Engineer: This site mixes charged helical side chains, exposed backbone and small nonpolar patches, so a binder must pay for the water it strips from polar groups. The target is a CinA C-terminal domain-containing protein from Glomeromycetes.

Target sequence: MGTINLANNLFQKLLQLNYLITTIESCTGGLIANLITDISGSSQVFWGGRVVYDNKAKIALGVDPSIIESYGVVSYETARSMAENGLLELQRSYMNNNNDKHFICVATTGLAERSHENNGNKEGGVCWIGVASSNKDTILVEKIDASALLSRKETKLEFAKRAIELVEKHL

Starting 68-residue minibinder: MPETDEERFERALAEFRARFGPGPEPTDDPEFRRMFREAVYYYGRALGAETNEEFEAAYRRFLEELRR

Predicted starting complex, target first:
Amino acid sequence: MGTINLANNLFQKLLQLNYLITTIESCTGGLIANLITDISGSSQVFWGGRVVYDNKAKIALGVDPSIIESYGVVSYETARSMAENGLLELQRSYMNNNNDKHFICVATTGLAERSHENNGNKEGGVCWIGVASSNKDTILVEKIDASALLSRKETKLEFAKRAIELVEKHL
Amino acid sequence: MPETDEERFERALAEFRARFGPGPEPTDDPEFRRMFREAVYYYGRALGAETNEEFEAAYRRFLEELRR
Repeated sequence: MGTINLANNLFQKLLQLNYLITTIESCTGGLIANLITDISGSSQVFWGGRVVYDNKAKIALGVDPSIIESYGVVSYETARSMAENGLLELQRSYMNNNNDKHFICVATTGLAERSHENNGNKEGGVCWIGVASSNKDTILVEKIDASALLSRKETKLEFAKRAIELVEKHL
Repeated sequence: MPETDEERFERALAEFRARFGPGPEPTDDPEFRRMFREAVYYYGRALGAETNEEFEAAYRRFLEELRR
């Protein structure tokens, strides 16, 4: 499915279900937010987001340093924590006078790095994606392995597409 | 010495109950939902859940146990 169709389908579903979405991106570098904002009218559903690239930026978001120390920055637990903290930030901006809106956060942490090696395969092209929703008591987390044939740029885009798909699954 | 998943569950549940009482009440309070998700997560981990489907099954079991 093409990127514009994915983003438009997500936009329509968020609008229909009365959701605001936030994005917390590391390895995708803002591509999820970019794909969403490519859609006309996306300000109706897109609250905003952060690119938290350095570990300290993740900690400033609210990720407990012990999670990163114990499980690593590219991990189930870190992606889960990023998604929870992004959701909490969005929810706090709407505190005290709730409406019928719902809230969802998608977070990405991974390794988009590729290398040209004459004698071996590049390990990498892995991303953990977490999705937390105000309507759900569980957080979805998936690991994505990108094809070794993809460039760095293509790998980042693949992760962003898979993140959008996971959001739609958790709605 | 790191905590076990069961120890993390018991601590998360105790913190949840200390703040919100002994049983789950539906609420839109973000802190309630966050702490509830934390308790559910470690409950699932203590049962050995690893997939999204296994965590959903643990969640349903957790709800049943809370209402007893």

Analyst: Every structure and binding outcome here comes from prediction, and none is measured. Each step mutates the parent, meaning the best binder so far.

Engineer: Binder Glu31, on helix 2, only grazes target Leu88 and Arg92. Verdict on E31D?

Analyst: Predicted to be beneficial, and it is carried forward. Asp31 forms a salt bridge with Arg92. The charge is unchanged, so the shorter side chain probably positions it better.

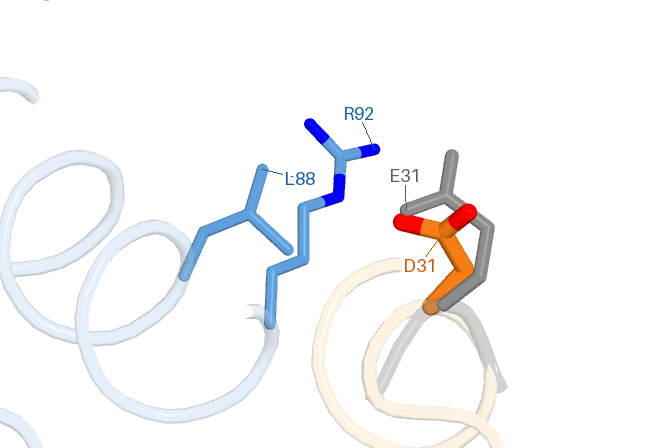
E31D beside target Leu88 and Arg92, with the old side chain gray, the new one orange and target residues blue. Only one of the repeated predictions is pictured each time, with dashes for its possible hydrogen bonds; the description keeps to bonds found in a majority of the models.

Engineer: Binder Arg37, on helix 2, pairs with target Glu84, hydrogen-bonds to the Ser133 and Lys136 backbones, and rests against Asp137, Thr138 and Ile139. Its own backbone bonds to target Arg80. Does R37M improve affinity?

Analyst: No, predicted affinity drops sharply, and no reliable complex emerges. Methionine is long and flexible but cannot supply arginine's charge or hydrogen-bond donors, which likely explains the loss.

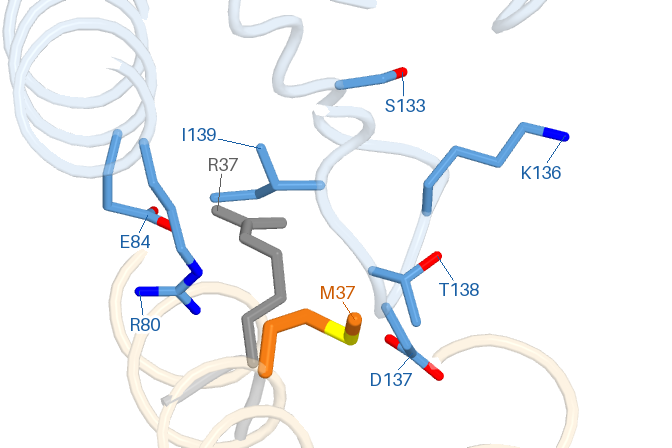
R37M overlaid on the parent's pose, near target Arg80, Glu84, Ser133 and Lys136.

Engineer: Does R37Y, replacing that same arginine, leave the target bound more firmly?

Analyst: No, far less firmly in the prediction, with the binder's placement uncertain. A single hydroxyl presumably cannot serve an acid and two backbone sites at once.

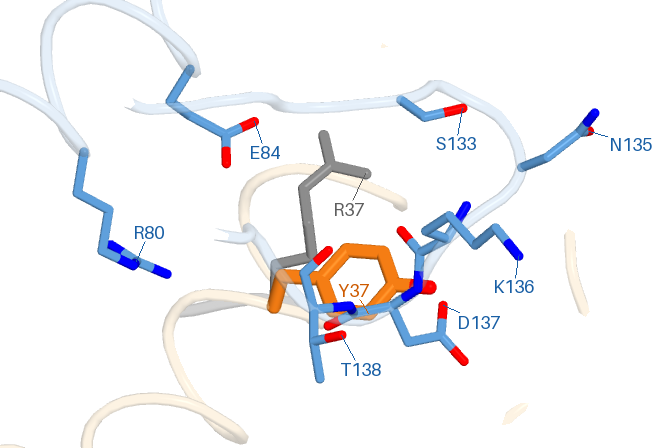
R37Y overlaid on the parent's pose, near target Glu84, Ser133 and Asp137.

Engineer: Binder Tyr41, a turn further along helix 2, lies against target Tyr76 and Arg80. Would Y41E bind less well than the parent?

Analyst: Yes, it is predicted to bind much less well, with no dependable docking. Glutamate removes the ring and may put unwelcome charge near target Glu77.

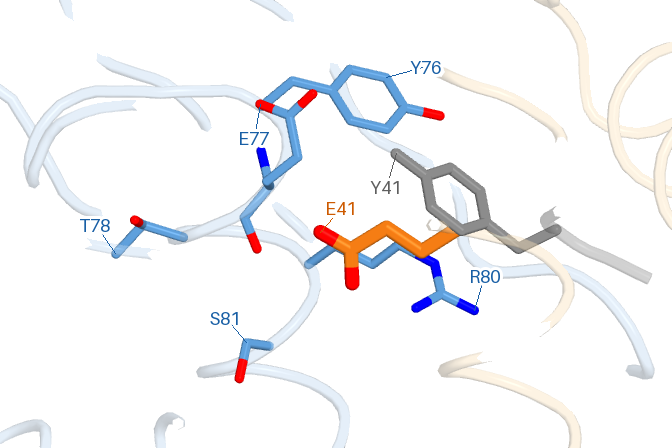
Y41E overlaid on the parent's pose, near target Tyr76, Glu77 and Arg80.

Engineer: Binder Phe36, also on helix 2, leans on target Asp137. What is the expected effect of F36R?

Analyst: It is expected to enhance binding, and it joins E31D in the parent. Arg36 keeps the contact and adds a salt bridge, plausibly suiting a carboxylate better than a nonpolar ring does. Elsewhere, binder Asp28 bonds to the target's Asn96 backbone, binder Glu53 pairs with target Lys169, and binder Arg33 moves its hydrogen bond from the backbone of target Ser134 to that of Asn135.

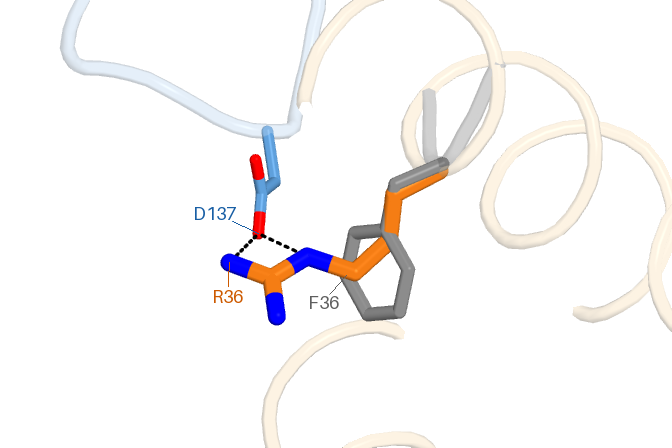
F36R beside target Asp137.

Engineer: Binder Asn52, on helix 3, touches target Leu140 and hydrogen-bonds to the Val141 backbone. Verdict on N52F?

Analyst: Strongly detrimental in the model, which cannot place the binder reliably. Phenylalanine adds bulk and probably leaves that strand's backbone without a partner.

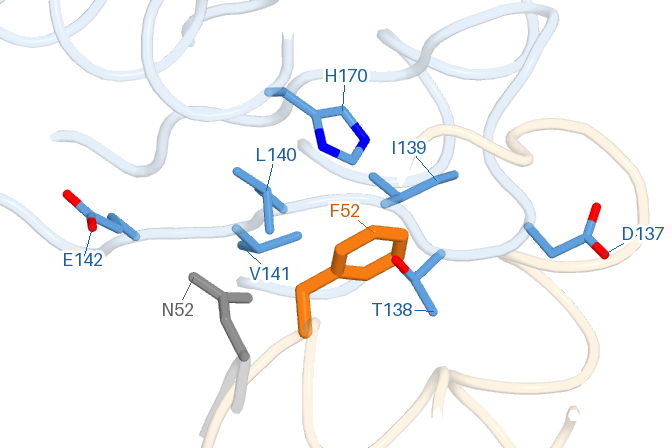
N52F overlaid on the parent's pose, near target Leu140, Val141 and Glu142.

Engineer: Binder Phe55, on helix 3, just brushes target Tyr76 and Thr138. Does F55L improve affinity?

Analyst: No, computed affinity falls steeply. Leu55 does pack against Tyr76, but the new bonds from binder Asp28, Arg33 and Glu53 disappear. The ring may support the binder's own shape, though the local contacts don't explain the drop.

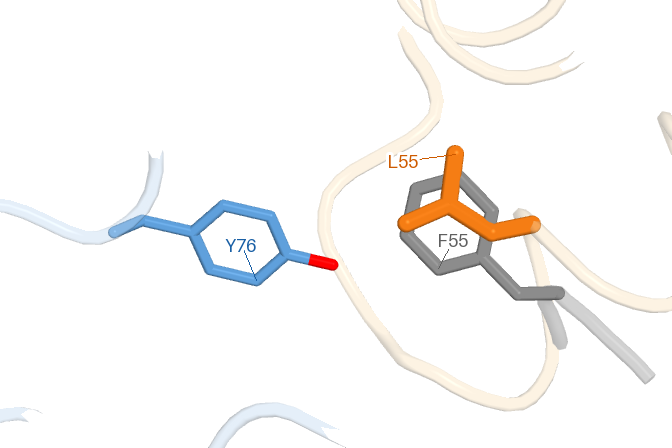
F55L beside target Tyr76.

Engineer: N52D changes the asparagine that meets target Leu140 and Val141. Is the target held more firmly?

Analyst: No, far less firmly by prediction, and no convincing arrangement appears. Aspartate is about the same size but has no amide donor and adds charge. Taken with N52F, this suggests that the neutral amide matters.

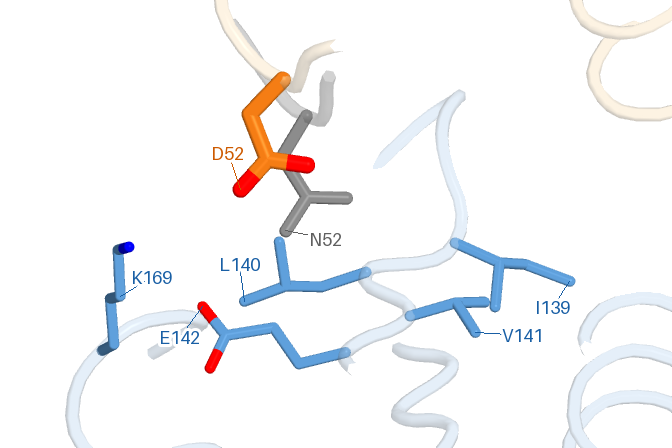
N52D near target Leu140, Val141, Glu142 and Lys169.

Engineer: Y41L puts an aliphatic group where the ring meets target Tyr76 and Arg80. Would it bind less well?

Analyst: Yes, much less well as modelled, without a trustworthy bound structure. Nonpolar character alone apparently cannot replace tyrosine.

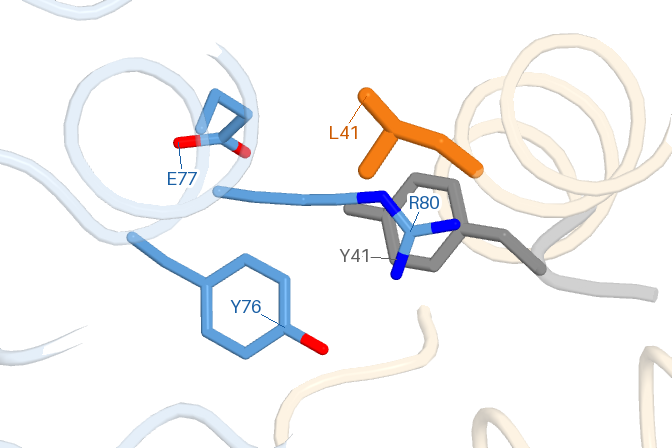
Y41L near target Tyr76, Glu77 and Arg80.

Engineer: Binder Arg8, on helix 1, makes only glancing contact with target Tyr71 in the parent. What should R8Y do?

Analyst: It is expected to diminish binding. Tyr8 finds no lasting partner. Binder Arg45 gains a hydrogen bond to Tyr71, but binder Asp28 and Pro30 lose their interactions with target Asn96 and Leu88, so the cost may be indirect.

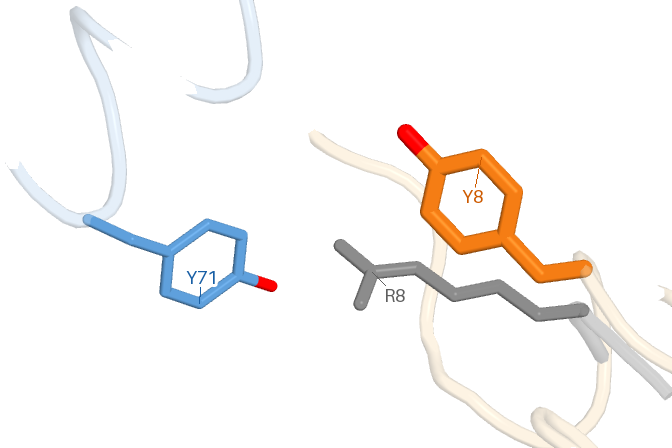
R8Y beside target Tyr71.

Engineer: Back to binder Arg37, which links target Glu84 to the Ser133 and Lys136 backbones. Verdict on R37H?

Analyst: Predicted to be strongly detrimental, with the complex unresolved. Histidine is shorter and mostly neutral. Like methionine and tyrosine, it seems to lack the needed combination of reach, charge and donors.

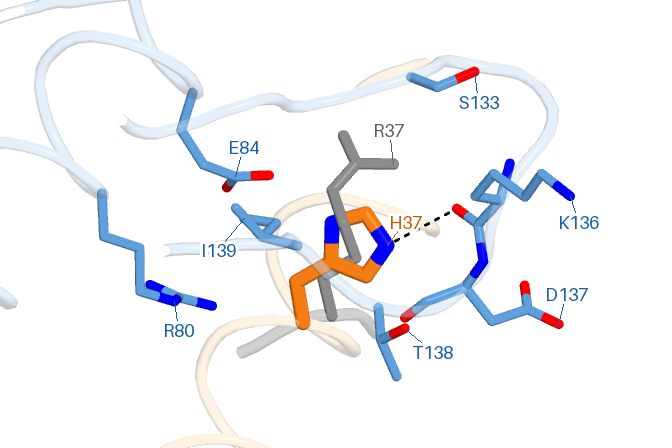
R37H near target Arg80, Glu84, Ser133 and Lys136.

Engineer: Y41T swaps the ring against target Tyr76 and Arg80 for a small hydroxyl-bearing side chain. Does affinity improve?

Analyst: No, modelled affinity drops greatly, and the docking is uncertain. Threonine is probably too short to cover that surface, and it also suits helices poorly.

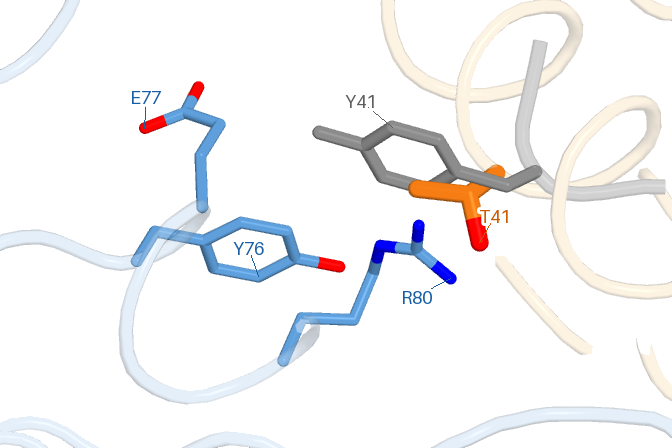
Y41T near target Tyr76, Glu77 and Arg80.

Engineer: Does Y41N, offering those same target residues an amide, give a firmer hold?

Analyst: No, a far weaker one is predicted, again with no settled placement. Acidic, aliphatic and small polar replacements all lose, which points to tyrosine's broad aromatic face.

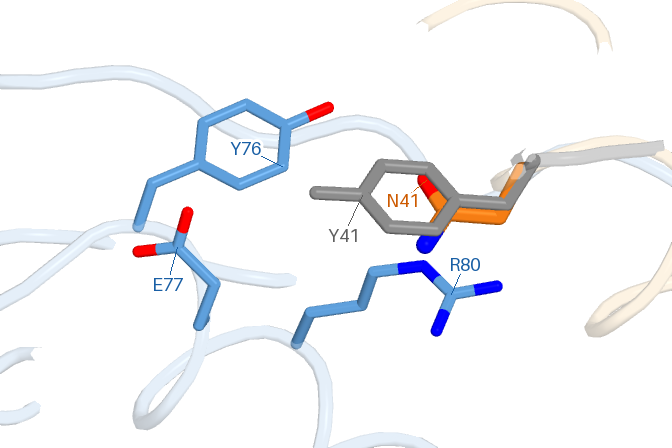
Y41N overlaid on the parent's pose, near target Tyr76, Glu77 and Arg80.

Engineer: Binder Arg34, on helix 2, lies across target Glu84 and Leu88. Would R34W bind less well?

Analyst: Yes, far less well by computation. Trp34 touches both residues, but binder Glu38 now sits close to the like-charged Glu84, and the bonds to target Asn96, Asn135 and Lys169 are lost. Arginine may help offset the neighboring acids.

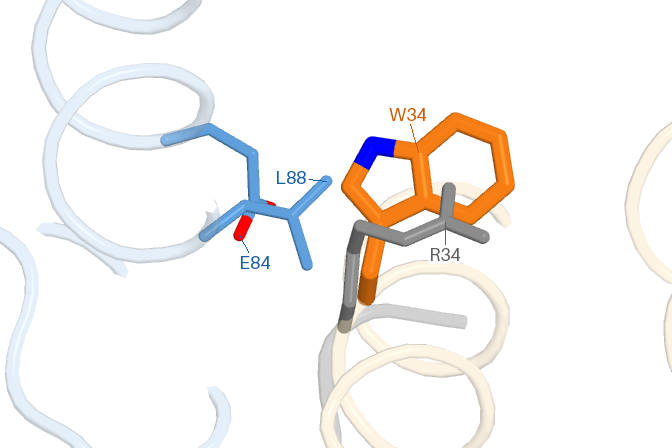
R34W beside target Glu84 and Leu88.

Engineer: Binder Asp31 holds its salt bridge to target Arg92. What is the expected effect of D31F?

Analyst: It is expected to diminish binding greatly. Phe31 reaches target Leu88, but the bridge goes, along with the bonds to target Asn96, Asn135 and Lys169. The nonpolar contact seems a poor trade for the charge pair.

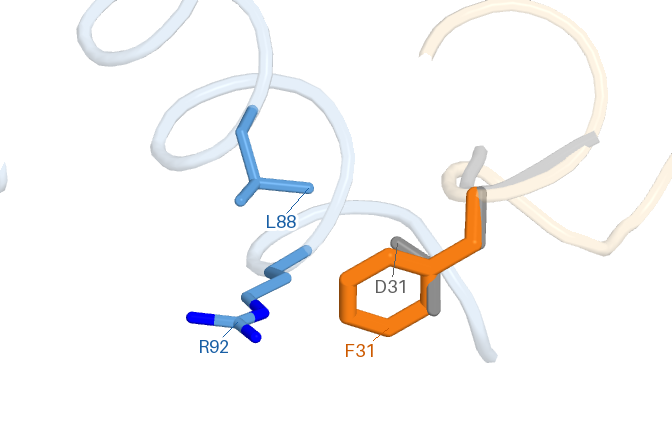
D31F beside target Leu88 and Arg92.

Engineer: Binder Arg36 both touches and ion-pairs with target Asp137. Verdict on R36L?

Analyst: Strongly detrimental in the prediction. Leu36 retains the contact without the salt bridge, and the backbone bonds to target Asn96 and Asn135 vanish. With leucine and phenylalanine both trailing arginine, charge is the likely advantage.

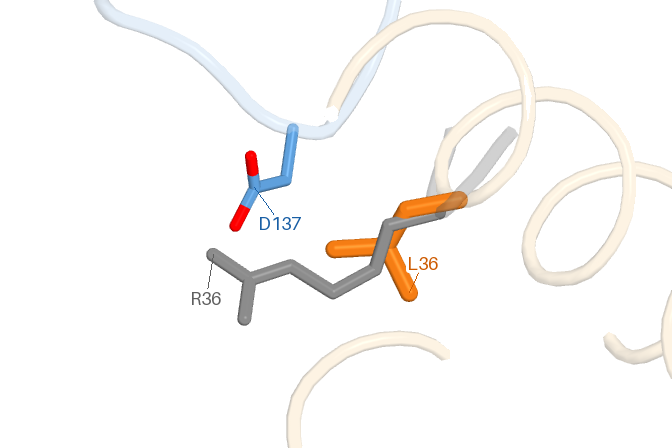
R36L beside target Asp137.

Engineer: R34N shortens the side chain spanning target Glu84 and Leu88. Does it improve affinity?

Analyst: No, predicted affinity falls a long way. Asn34 keeps only Leu88, and binder Pro30 loses its packing with target Leu88 and Met95. Both a large and a small neutral residue lose here, suggesting a need for arginine's charge and flexible reach.

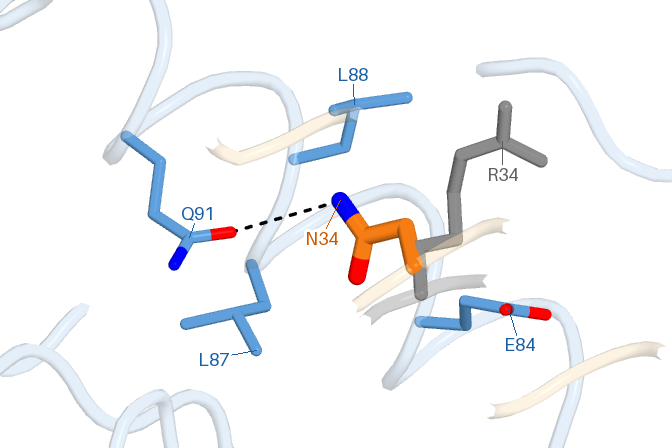
R34N near target Glu84, Leu87, Leu88 and Gln91.

Engineer: Binder Tyr59, on helix 3, hydrogen-bonds to target Asp137 and sits against it and Thr138. Does Y59G leave the target bound more firmly?

Analyst: Yes, far more firmly in the prediction, and it enters the parent. Gly59 has no persistent target contact, and binder Glu56 loses a hydrogen bond to Thr138, so the contacts don't explain the gain. Removing the ring might relieve crowding around Asp137, but that is conjecture.

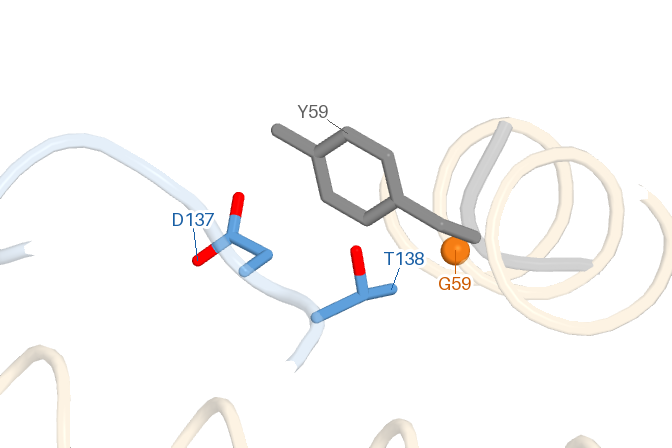
Y59G beside target Asp137 and Thr138.

Engineer: Binder Leu63, further along helix 3, scarcely reaches target Asp137. Would L63M bind less well?

Analyst: No, it is predicted to bind about as well, so the parent keeps leucine. Met63 is equally peripheral, which probably accounts for the indifference.

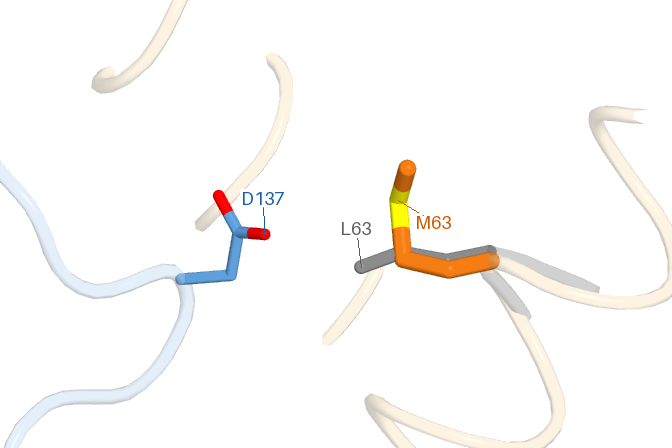
L63M beside target Asp137.

Engineer: Which design comes out best overall?

Analyst: E31D+F36R+Y59G, predicted to bind far better than the start, with a confidently modelled interface.

Its sequence: MPETDEERFERALAEFRARFGPGPEPTDDPDFRRMRREAVYYYGRALGAETNEEFEAAGRRFLEELRR

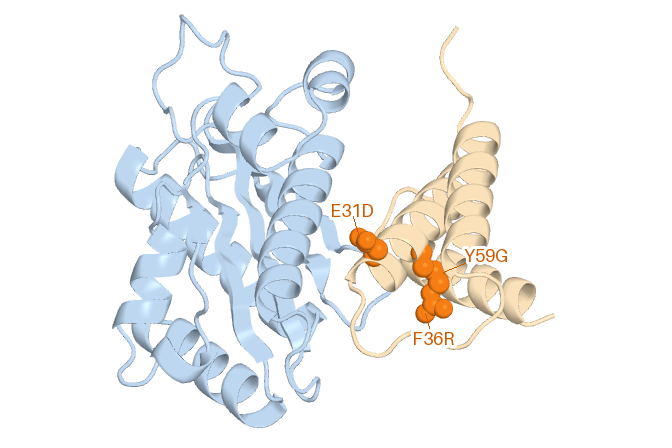
The whole final complex, with the target pale blue, the binder pale orange and the side chains that differ from the start as orange spheres.

Engineer: What does this target want from a binder?

Analyst: The predictions favor an interface carried by helix 2. On the binder, that means arginine at 37 for target Glu84 and the nearby backbone, tyrosine at 41 against target Tyr76 and Arg80, and arginine at 34 across target Glu84 and Leu88. A short acid at 31 suits target Arg92, and arginine at 36 suits target Asp137.

On helix 3, they favor asparagine at 52 for the target's Val141 backbone, phenylalanine over leucine at 55, and glycine over tyrosine at 59, the only replacement tried there. They disfavor trading charge pairs or backbone hydrogen bonds for nonpolar bulk, and removing the ring at 41. Light contact is no guarantee that a position is free to change, since binder position 63 tolerates its substitution while 8 and 55 do not.